# Sixteen rounds of mutation on a nanobody against a TonB C-terminal domain

The target is a TonB C-terminal domain-containing protein from Accumulibacter sp. Its chain, or one domain of it, reads:

Target: MADEPDILDGYLPTNELTVPPTPESPIVILPPEHPDWMQFKGHVTLVLYIGESGVIDKIHPENSNLPASIEKLAIDTFQNARMRAGERNGQPRKAKMKILVEFEAL

The binder is a nanobody, a single antibody domain that reaches its target mainly through three loops, CDR1, CDR2 and CDR3. Both chains are numbered sequentially from their first residue.

Starting design: EVQLVESGGGLVQPGGSLRLSCAASGVTSDNSIMGWFRQAPGKGREFVATHVSVGSTGRTNYADSVKGRFTISRDNAGNSVYLQMNSLRAEDTAVYYCLFLELDLFNLRPSLKYWGQGTQVTVSS

Modelled complex:
Amino acid sequence: MADEPDILDGYLPTNELTVPPTPESPIVILPPEHPDWMQFKGHVTLVLYIGESGVIDKIHPENSNLPASIEKLAIDTFQNARMRAGERNGQPRKAKMKILVEFEAL
Amino acid sequence: EVQLVESGGGLVQPGGSLRLSCAASGVTSDNSIMGWFRQAPGKGREFVATHVSVGSTGRTNYADSVKGRFTISRDNAGNSVYLQMNSLRAEDTAVYYCLFLELDLFNLRPSLKYWGQGTQVTVSS
Repeated sequence: MADEPDILDGYLPTNELTVPPTPESPIVILPPEHPDWMQFKGHVTLVLYIGESGVIDKIHPENSNLPASIEKLAIDTFQNARMRAGERNGQPRKAKMKILVEFEAL
Repeated sequence: EVQLVESGGGLVQPGGSLRLSCAASGVTSDNSIMGWFRQAPGKGREFVATHVSVGSTGRTNYADSVKGRFTISRDNAGNSVYLQMNSLRAEDTAVYYCLFLELDLFNLRPSLKYWGQGTQVTVSS
């Protein structure tokens, strides 16, 4: 079975881009209906792998202290987001970027 | 920057009613939570009621201790939230805080939340 390193090859970190990826529209987190999450505090860093078209190809969570359901909410929120692709010297490039998503207790 | 102005607190007899108001200014998004929390002396802050607005829909939640007595409502045009408090009891005595929580992730930043300064509600004979 072939390994999968090629799917992640060529994604430039944002410090190698002249224009970072940006969302084309607001990204909205819809909280769960049960109010207990409002007293929860936690975070996750999402590593977004964004193609040259602005489609998010993969999301990898790291450094998470969220319950699994809340982590999934964070991932799903970004999964269908549309991004303007990152650029290097005027050319669209595949990019990876890290986003800190924080939930603070209310 | 969002700013919250609360009003409507005061002293009331048991069984009485009060209406709290909170007006938000500086709002730039259509997607947010507004609501009320309270804190009695010597206790932690307690959830009272929230109104979640995303797009054209709204969703309300209440603490079990206030269901049937309190009603939250929201004027989206004015970015104001209200708490109608009926059948008040001594245990409702607390400082009531307005909450505004931004649900849009602008520039991929964390959600922003804002609290008011609080308004005192005292239910006493």

The structures here are modelled, and every result is a predicted change in binding that nobody has measured.

In the starting pose, the nanobody sits on a mostly greasy surface. Its CDR3 lies along the target's proline-rich loop, where binder L103 and L105 form backbone-to-backbone hydrogen bonds with target I29 and I27. From CDR2, binder R59 uses its side chain to hydrogen-bond the backbone of target P31, and it also packs against target E33. Binder I33 and L101 rest on target W37. At the target's C-terminal end, binder K113 hydrogen-bonds the backbone of A105, while L99 and W115 pack on L106.

Each candidate below is compared with the template, meaning the best design so far.

1. The first candidate carries R59G, in CDR2. Predicted affinity falls, and the template stays. The arginine hydrogen-bonds the backbone of target P31 and lies against target E33. Glycine has no side chain, so it can do neither, which probably accounts for the loss. The model finds no placement for this variant that it trusts, so any new contacts remain unknown.

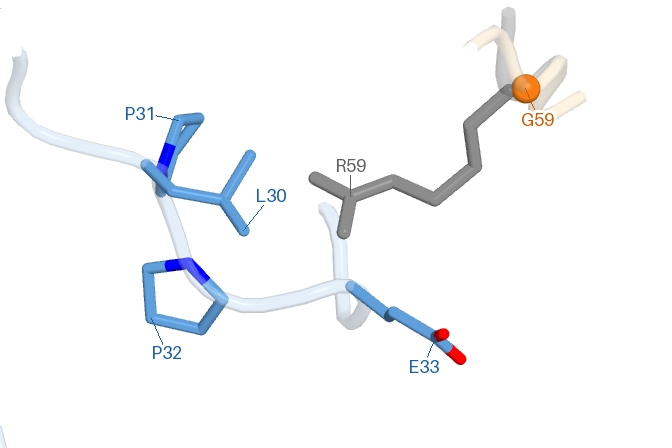
R59G laid onto the earlier design's pose, with the old side chain in gray, the new one in orange and target residues L30, P31, P32 and E33 in blue. Each close-up shows one of several predicted models, with close polar atoms joined by dashes; the text goes by what most predictions agree on, which may be fewer bonds.

2. The next candidate combines R59V, L105Y, L108M and K113H. Predicted affinity falls, and the template is kept. Three of these positions touch the target: R59 at P31 and E33, L105 at I27, I29 and F78, and K113 at A105 and L106. L108 has no lasting contact. Valine cannot replace arginine's charge or its hydrogen bond, which may contribute, but the four changes cannot be separated.

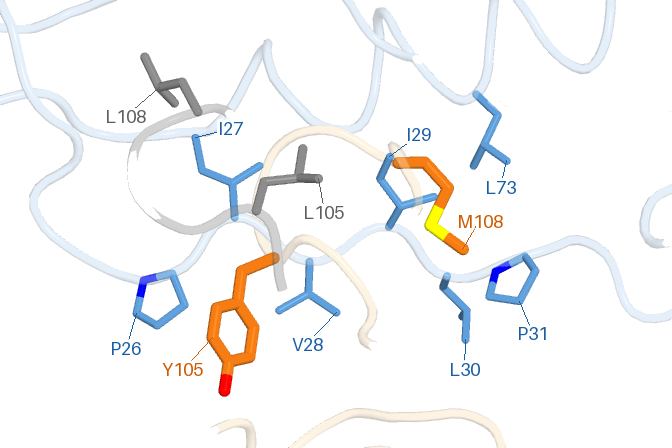
L105Y and L108M laid onto the earlier design's pose, near target residues P26, I27, V28, I29, L30, P31 and L73.

3. Here L103D and L105Y change two neighboring contact points in CDR3. The result is a drop in predicted affinity, so the template does not move. Binder L103 packs on target P31, and L105 packs on target I29 and F78. Aspartate brings a negative charge to a greasy spot, a plausible part of the problem, though the pair was not split and its pose is uncertain.

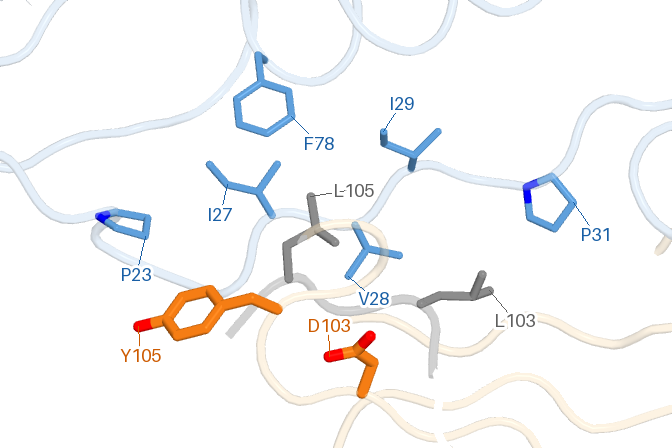
L103D and L105Y in CDR3, with target residues P23, I27, V28, I29, P31 and F78.

4. L101V is a single mutation in the middle of CDR3. Predicted affinity falls, and the template holds. The leucine packs on target W37 and L106. Valine is just as greasy but smaller, so it may cover less of those two residues. The modelled pose is too uncertain to show what valine touches instead.

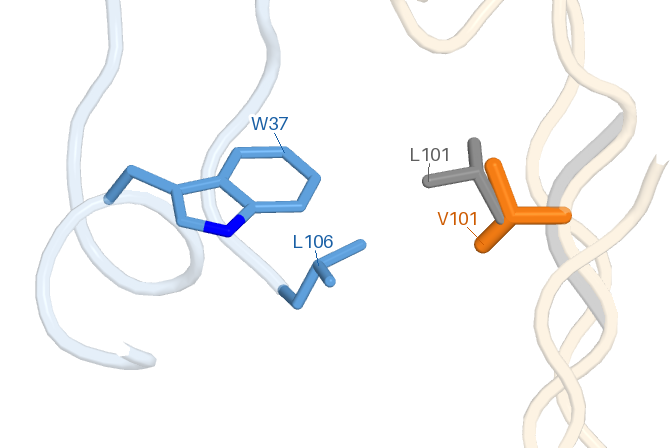
L101V laid onto the earlier design's pose, beside target residues W37 and L106.

5. This candidate pairs D104M with K113W, both in CDR3. It loses predicted affinity and is set aside. Binder D104 only grazes target P26, I27 and V28, whereas K113 hydrogen-bonds the backbone of A105 and packs on L106. Tryptophan is bulky and lacks lysine's positive charge, which may suit this spot poorly. Still, the loss belongs to the pair.

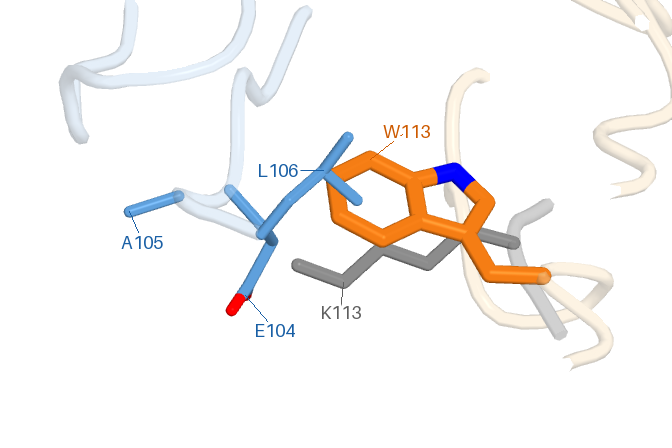
K113W at the target's C-terminal end, with target residues E104, A105 and L106.

6. S56T is a small change in CDR2. Predicted affinity rises, and this candidate becomes the template. Neither serine nor threonine makes a lasting contact with the target. Threonine adds one methyl group and keeps the hydroxyl, but the contacts do not explain the gain.

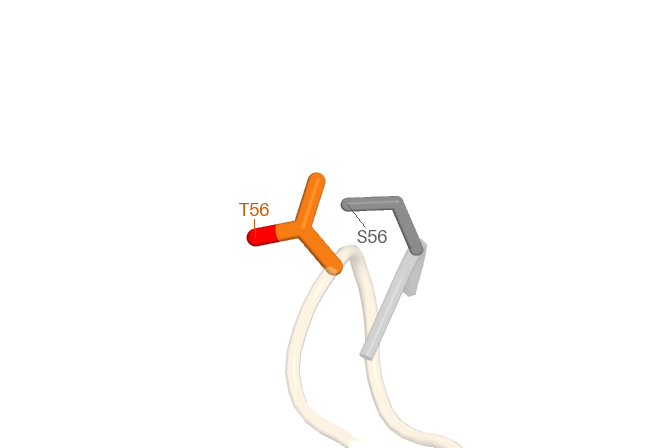
S56T in CDR2, with no target residue close enough to be drawn.

7. L105V trims a CDR3 side chain that faces the target. Predicted affinity falls, and the template remains the S56T design. Valine keeps the backbone hydrogen bond with target I27 and still packs on I27, I29 and F78. Nearby, binder F106 gains contacts with target T22, P23 and I27, while L108 loses P23. Valine's smaller size may weaken the packing, but the contact list alone does not show why the result is worse.

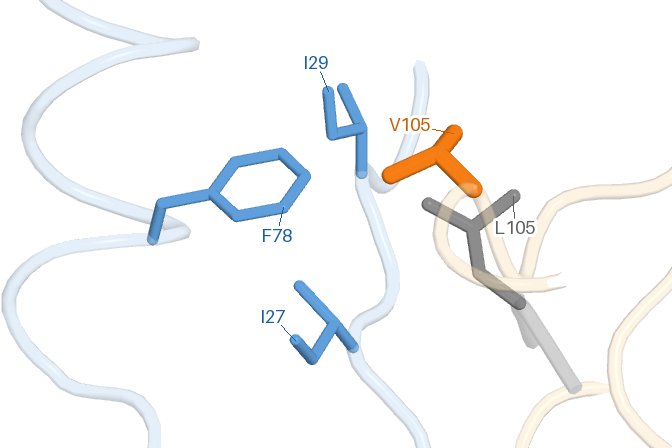
L105V against target residues I27, I29 and F78.

8. L103Y swaps a greasy CDR3 side chain for a larger aromatic one. Predicted affinity falls sharply, and the template is unchanged. The leucine packs on target P31. Tyrosine is bulkier and carries a polar hydroxyl, so it may not fit in the same space. No reliable pose emerges to test that idea.

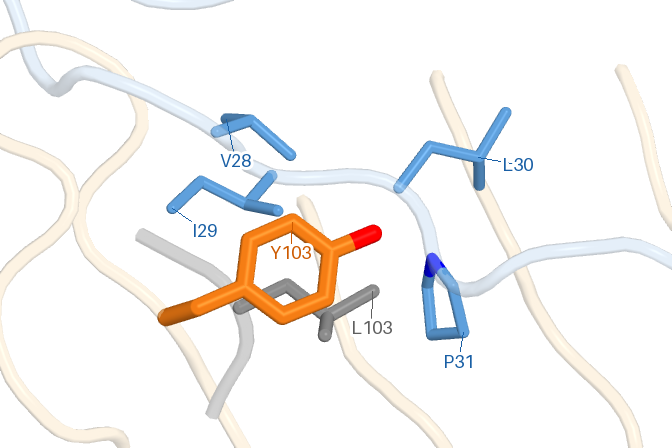
L103Y laid onto the earlier design's pose, near target residues V28, I29, L30 and P31.

9. Four mutations arrive together: R59S, L101V, L105I and K113G. The predicted loss of affinity is large, and the template stays. In the template, R59 and K113 both hydrogen-bond the target's backbone through their side chains, R59 at P31 and P32 and K113 at A105. Serine is much shorter than arginine and glycine has no side chain, so both anchors are probably weakened or lost. How much each mutation costs cannot be told.

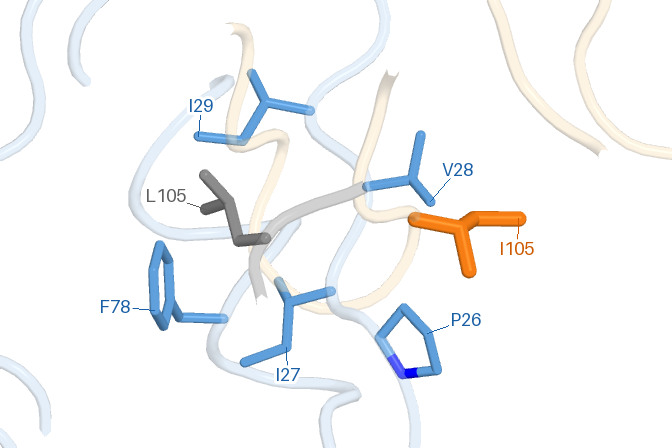
L105I laid onto the earlier design's pose, with target residues P26, I27, V28, I29 and F78.

10. D104E lengthens an acidic side chain in CDR3. Predicted affinity is essentially unchanged, and the template is retained. Aspartate and glutamate both pack on target P26, and both carry a negative charge, which fits the flat result. Around them, F106 picks up target P23, I27 and M83, while L105 loses its packing on I27 and L108 its packing on P23.

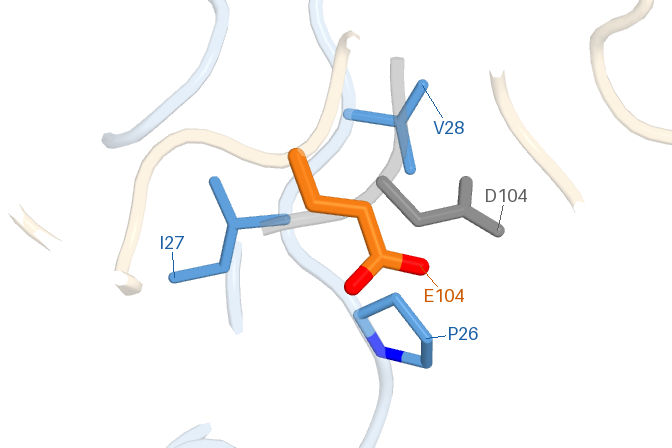
D104E beside target residues P26, I27 and V28.

11. This candidate joins I33L, T57I, D104E and L105V. Predicted affinity rises by a wide margin, and it becomes the template. L33 still packs on target W37, E104 on P26, and V105 keeps both its backbone hydrogen bond and its packing. What is new is I57 packing on target L30, a greasy match that threonine did not make. L101 also gains W37. That extra greasy contact may help, but the gain belongs to the set: D104E alone was neutral and L105V alone was worse, while I33L and T57I were never tried singly.

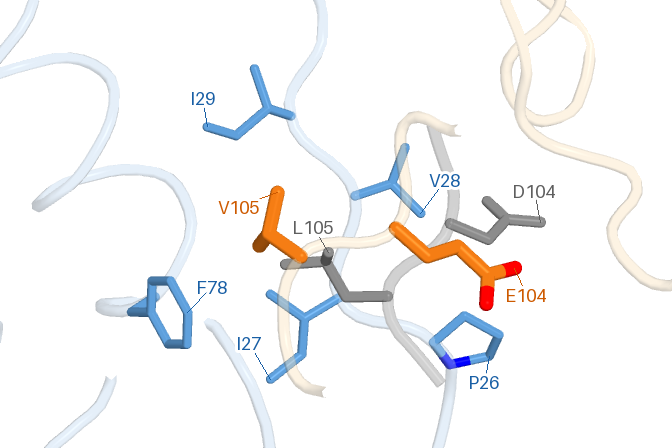
D104E and L105V in CDR3, with target residues P26, I27, V28, I29 and F78.

12. V52N and V105D place polar side chains in CDR2 and CDR3. Predicted affinity drops steeply, and the template does not change. Binder V52 packs on target P31, and V105 packs on I27, I29 and F78. Aspartate's charge is a poor match for such greasy neighbors, a likely factor, although the two mutations were not tested apart.

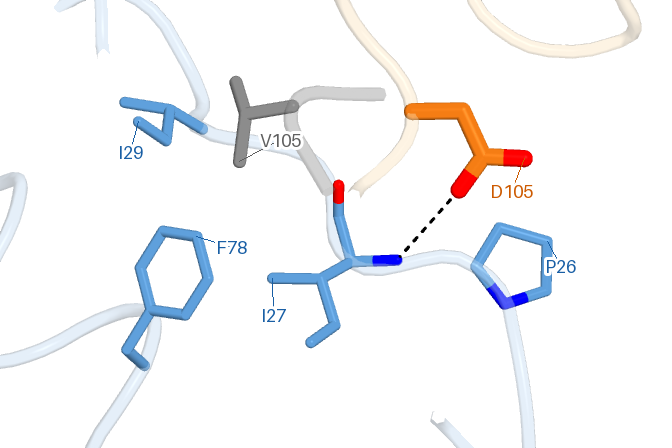
V105D facing target residues P26, I27, I29 and F78.

13. The mutations here are N31S, L99F, L103H and L108V. Predicted affinity falls heavily, and the template survives. In the template, N31 packs on target V28, L99 on L106, L103 on P31, and L108 on I99 and L100. Histidine is more polar than leucine, which may hurt beside P31. The pose is unsettled, and the blame cannot be divided.

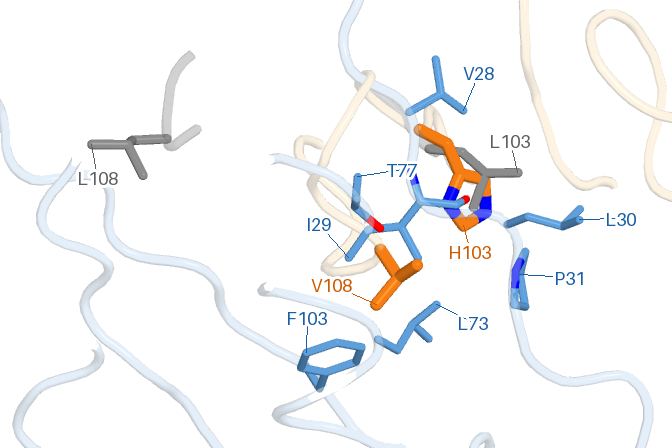
L103H and L108V laid onto the earlier design's pose, with target residues V28, I29, L30, P31, L73, T77 and F103.

14. G58R in CDR2 comes with L108P in CDR3. Predicted affinity rises, and the pair is carried forward as the template. R58 makes no lasting contact, and P108 gives up leucine's packing on target I99 and L100. Meanwhile, K113 gains packing on target L106. These contacts do not clearly explain the improvement, and neither mutation can claim it alone.

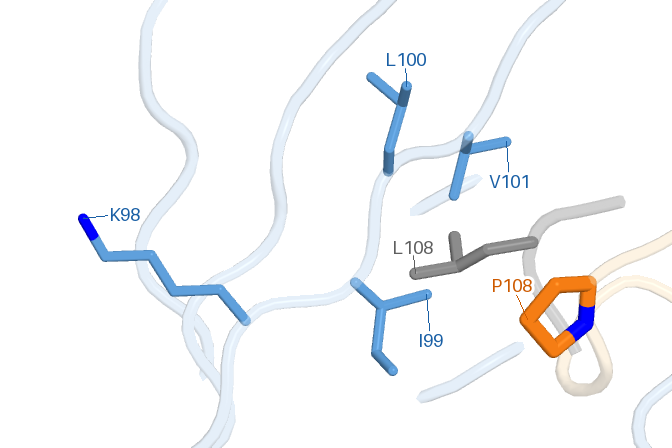
L108P near target residues K98, I99, L100 and V101.

15. L112K puts a positive charge late in CDR3. Predicted affinity stays about level, and the template is kept. Neither leucine nor lysine holds a lasting contact with the target here, so a small effect is unsurprising.

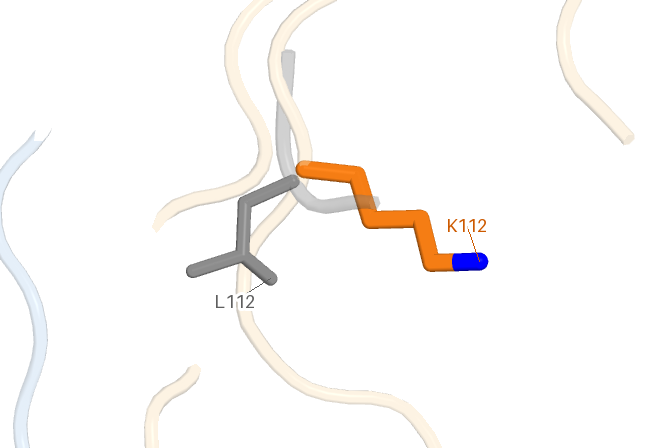
L112K in CDR3, with no target residue close enough to be drawn.

16. N31D, R59K, L99G and F106D change four contact positions at once. Predicted affinity falls severely, and the template stands. Binder F106 packs on target P23, I27, M83, M97 and I99, the broadest greasy contact in this interface. Replacing it with a small, charged aspartate probably costs much of that packing. The other three changes may add to the damage.

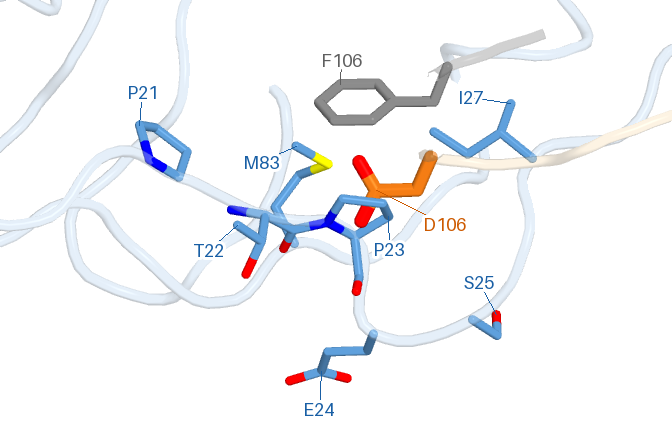
F106D laid onto the earlier design's pose, among target residues P21, T22, P23, E24, S25, I27 and M83.

The overall best is the candidate with G58R and L108P, built on the earlier gains. It differs from the start by I33L, S56T, T57I, G58R, D104E, L105V and L108P, and its predicted affinity is far higher.

Final design: EVQLVESGGGLVQPGGSLRLSCAASGVTSDNSLMGWFRQAPGKGREFVATHVSVGTIRRTNYADSVKGRFTISRDNAGNSVYLQMNSLRAEDTAVYYCLFLELEVFNPRPSLKYWGQGTQVTVSS

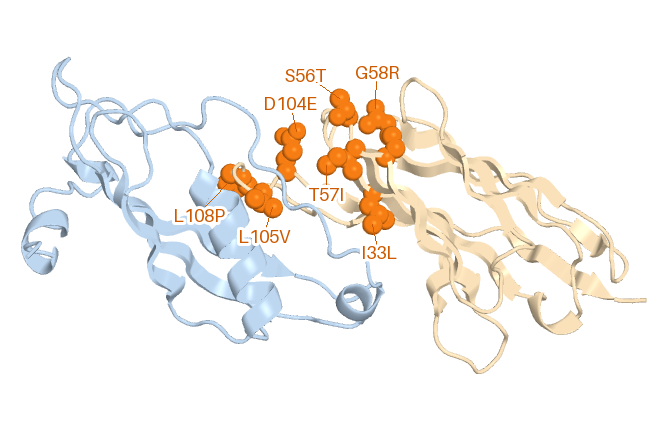
The whole final complex, with the target in pale blue, the binder in pale orange and the side chains that differ from the start as orange spheres.

## What this target wants from a binder

The predictions favor a greasy CDR3 along the target's proline-rich loop. Position 103 does best as leucine: tyrosine alone was much worse, and aspartate and histidine appeared only in losing combinations. Position 105 favors a greasy side chain such as leucine or valine. Valine lost ground alone yet belongs to the best design, so its value seems to depend on its surroundings. Leucine is preferred over valine at 101, next to W37. Phenylalanine at 106 and leucine at 99 make greasy contacts, though their replacements were tested only in a group.

Two positively charged residues hold the edges. R59 reaches the backbone of P31, and glycine there was costly by itself. K113 reaches the backbone of A105 and, in the final model, forms a salt bridge with the target's own E104. Every replacement tried at 113 came in a losing combination.

CDR2 can add greasy contact, as I57 does on L30, but that gain is shared with other mutations. At 104, aspartate and glutamate look interchangeable. Positions without target contact are harder to read: L112K changed little, while S56T helped for no visible reason.

The predictions advise against placing acidic or strongly polar side chains on the greasy center, and against trimming the arginine and lysine that reach the target's backbone.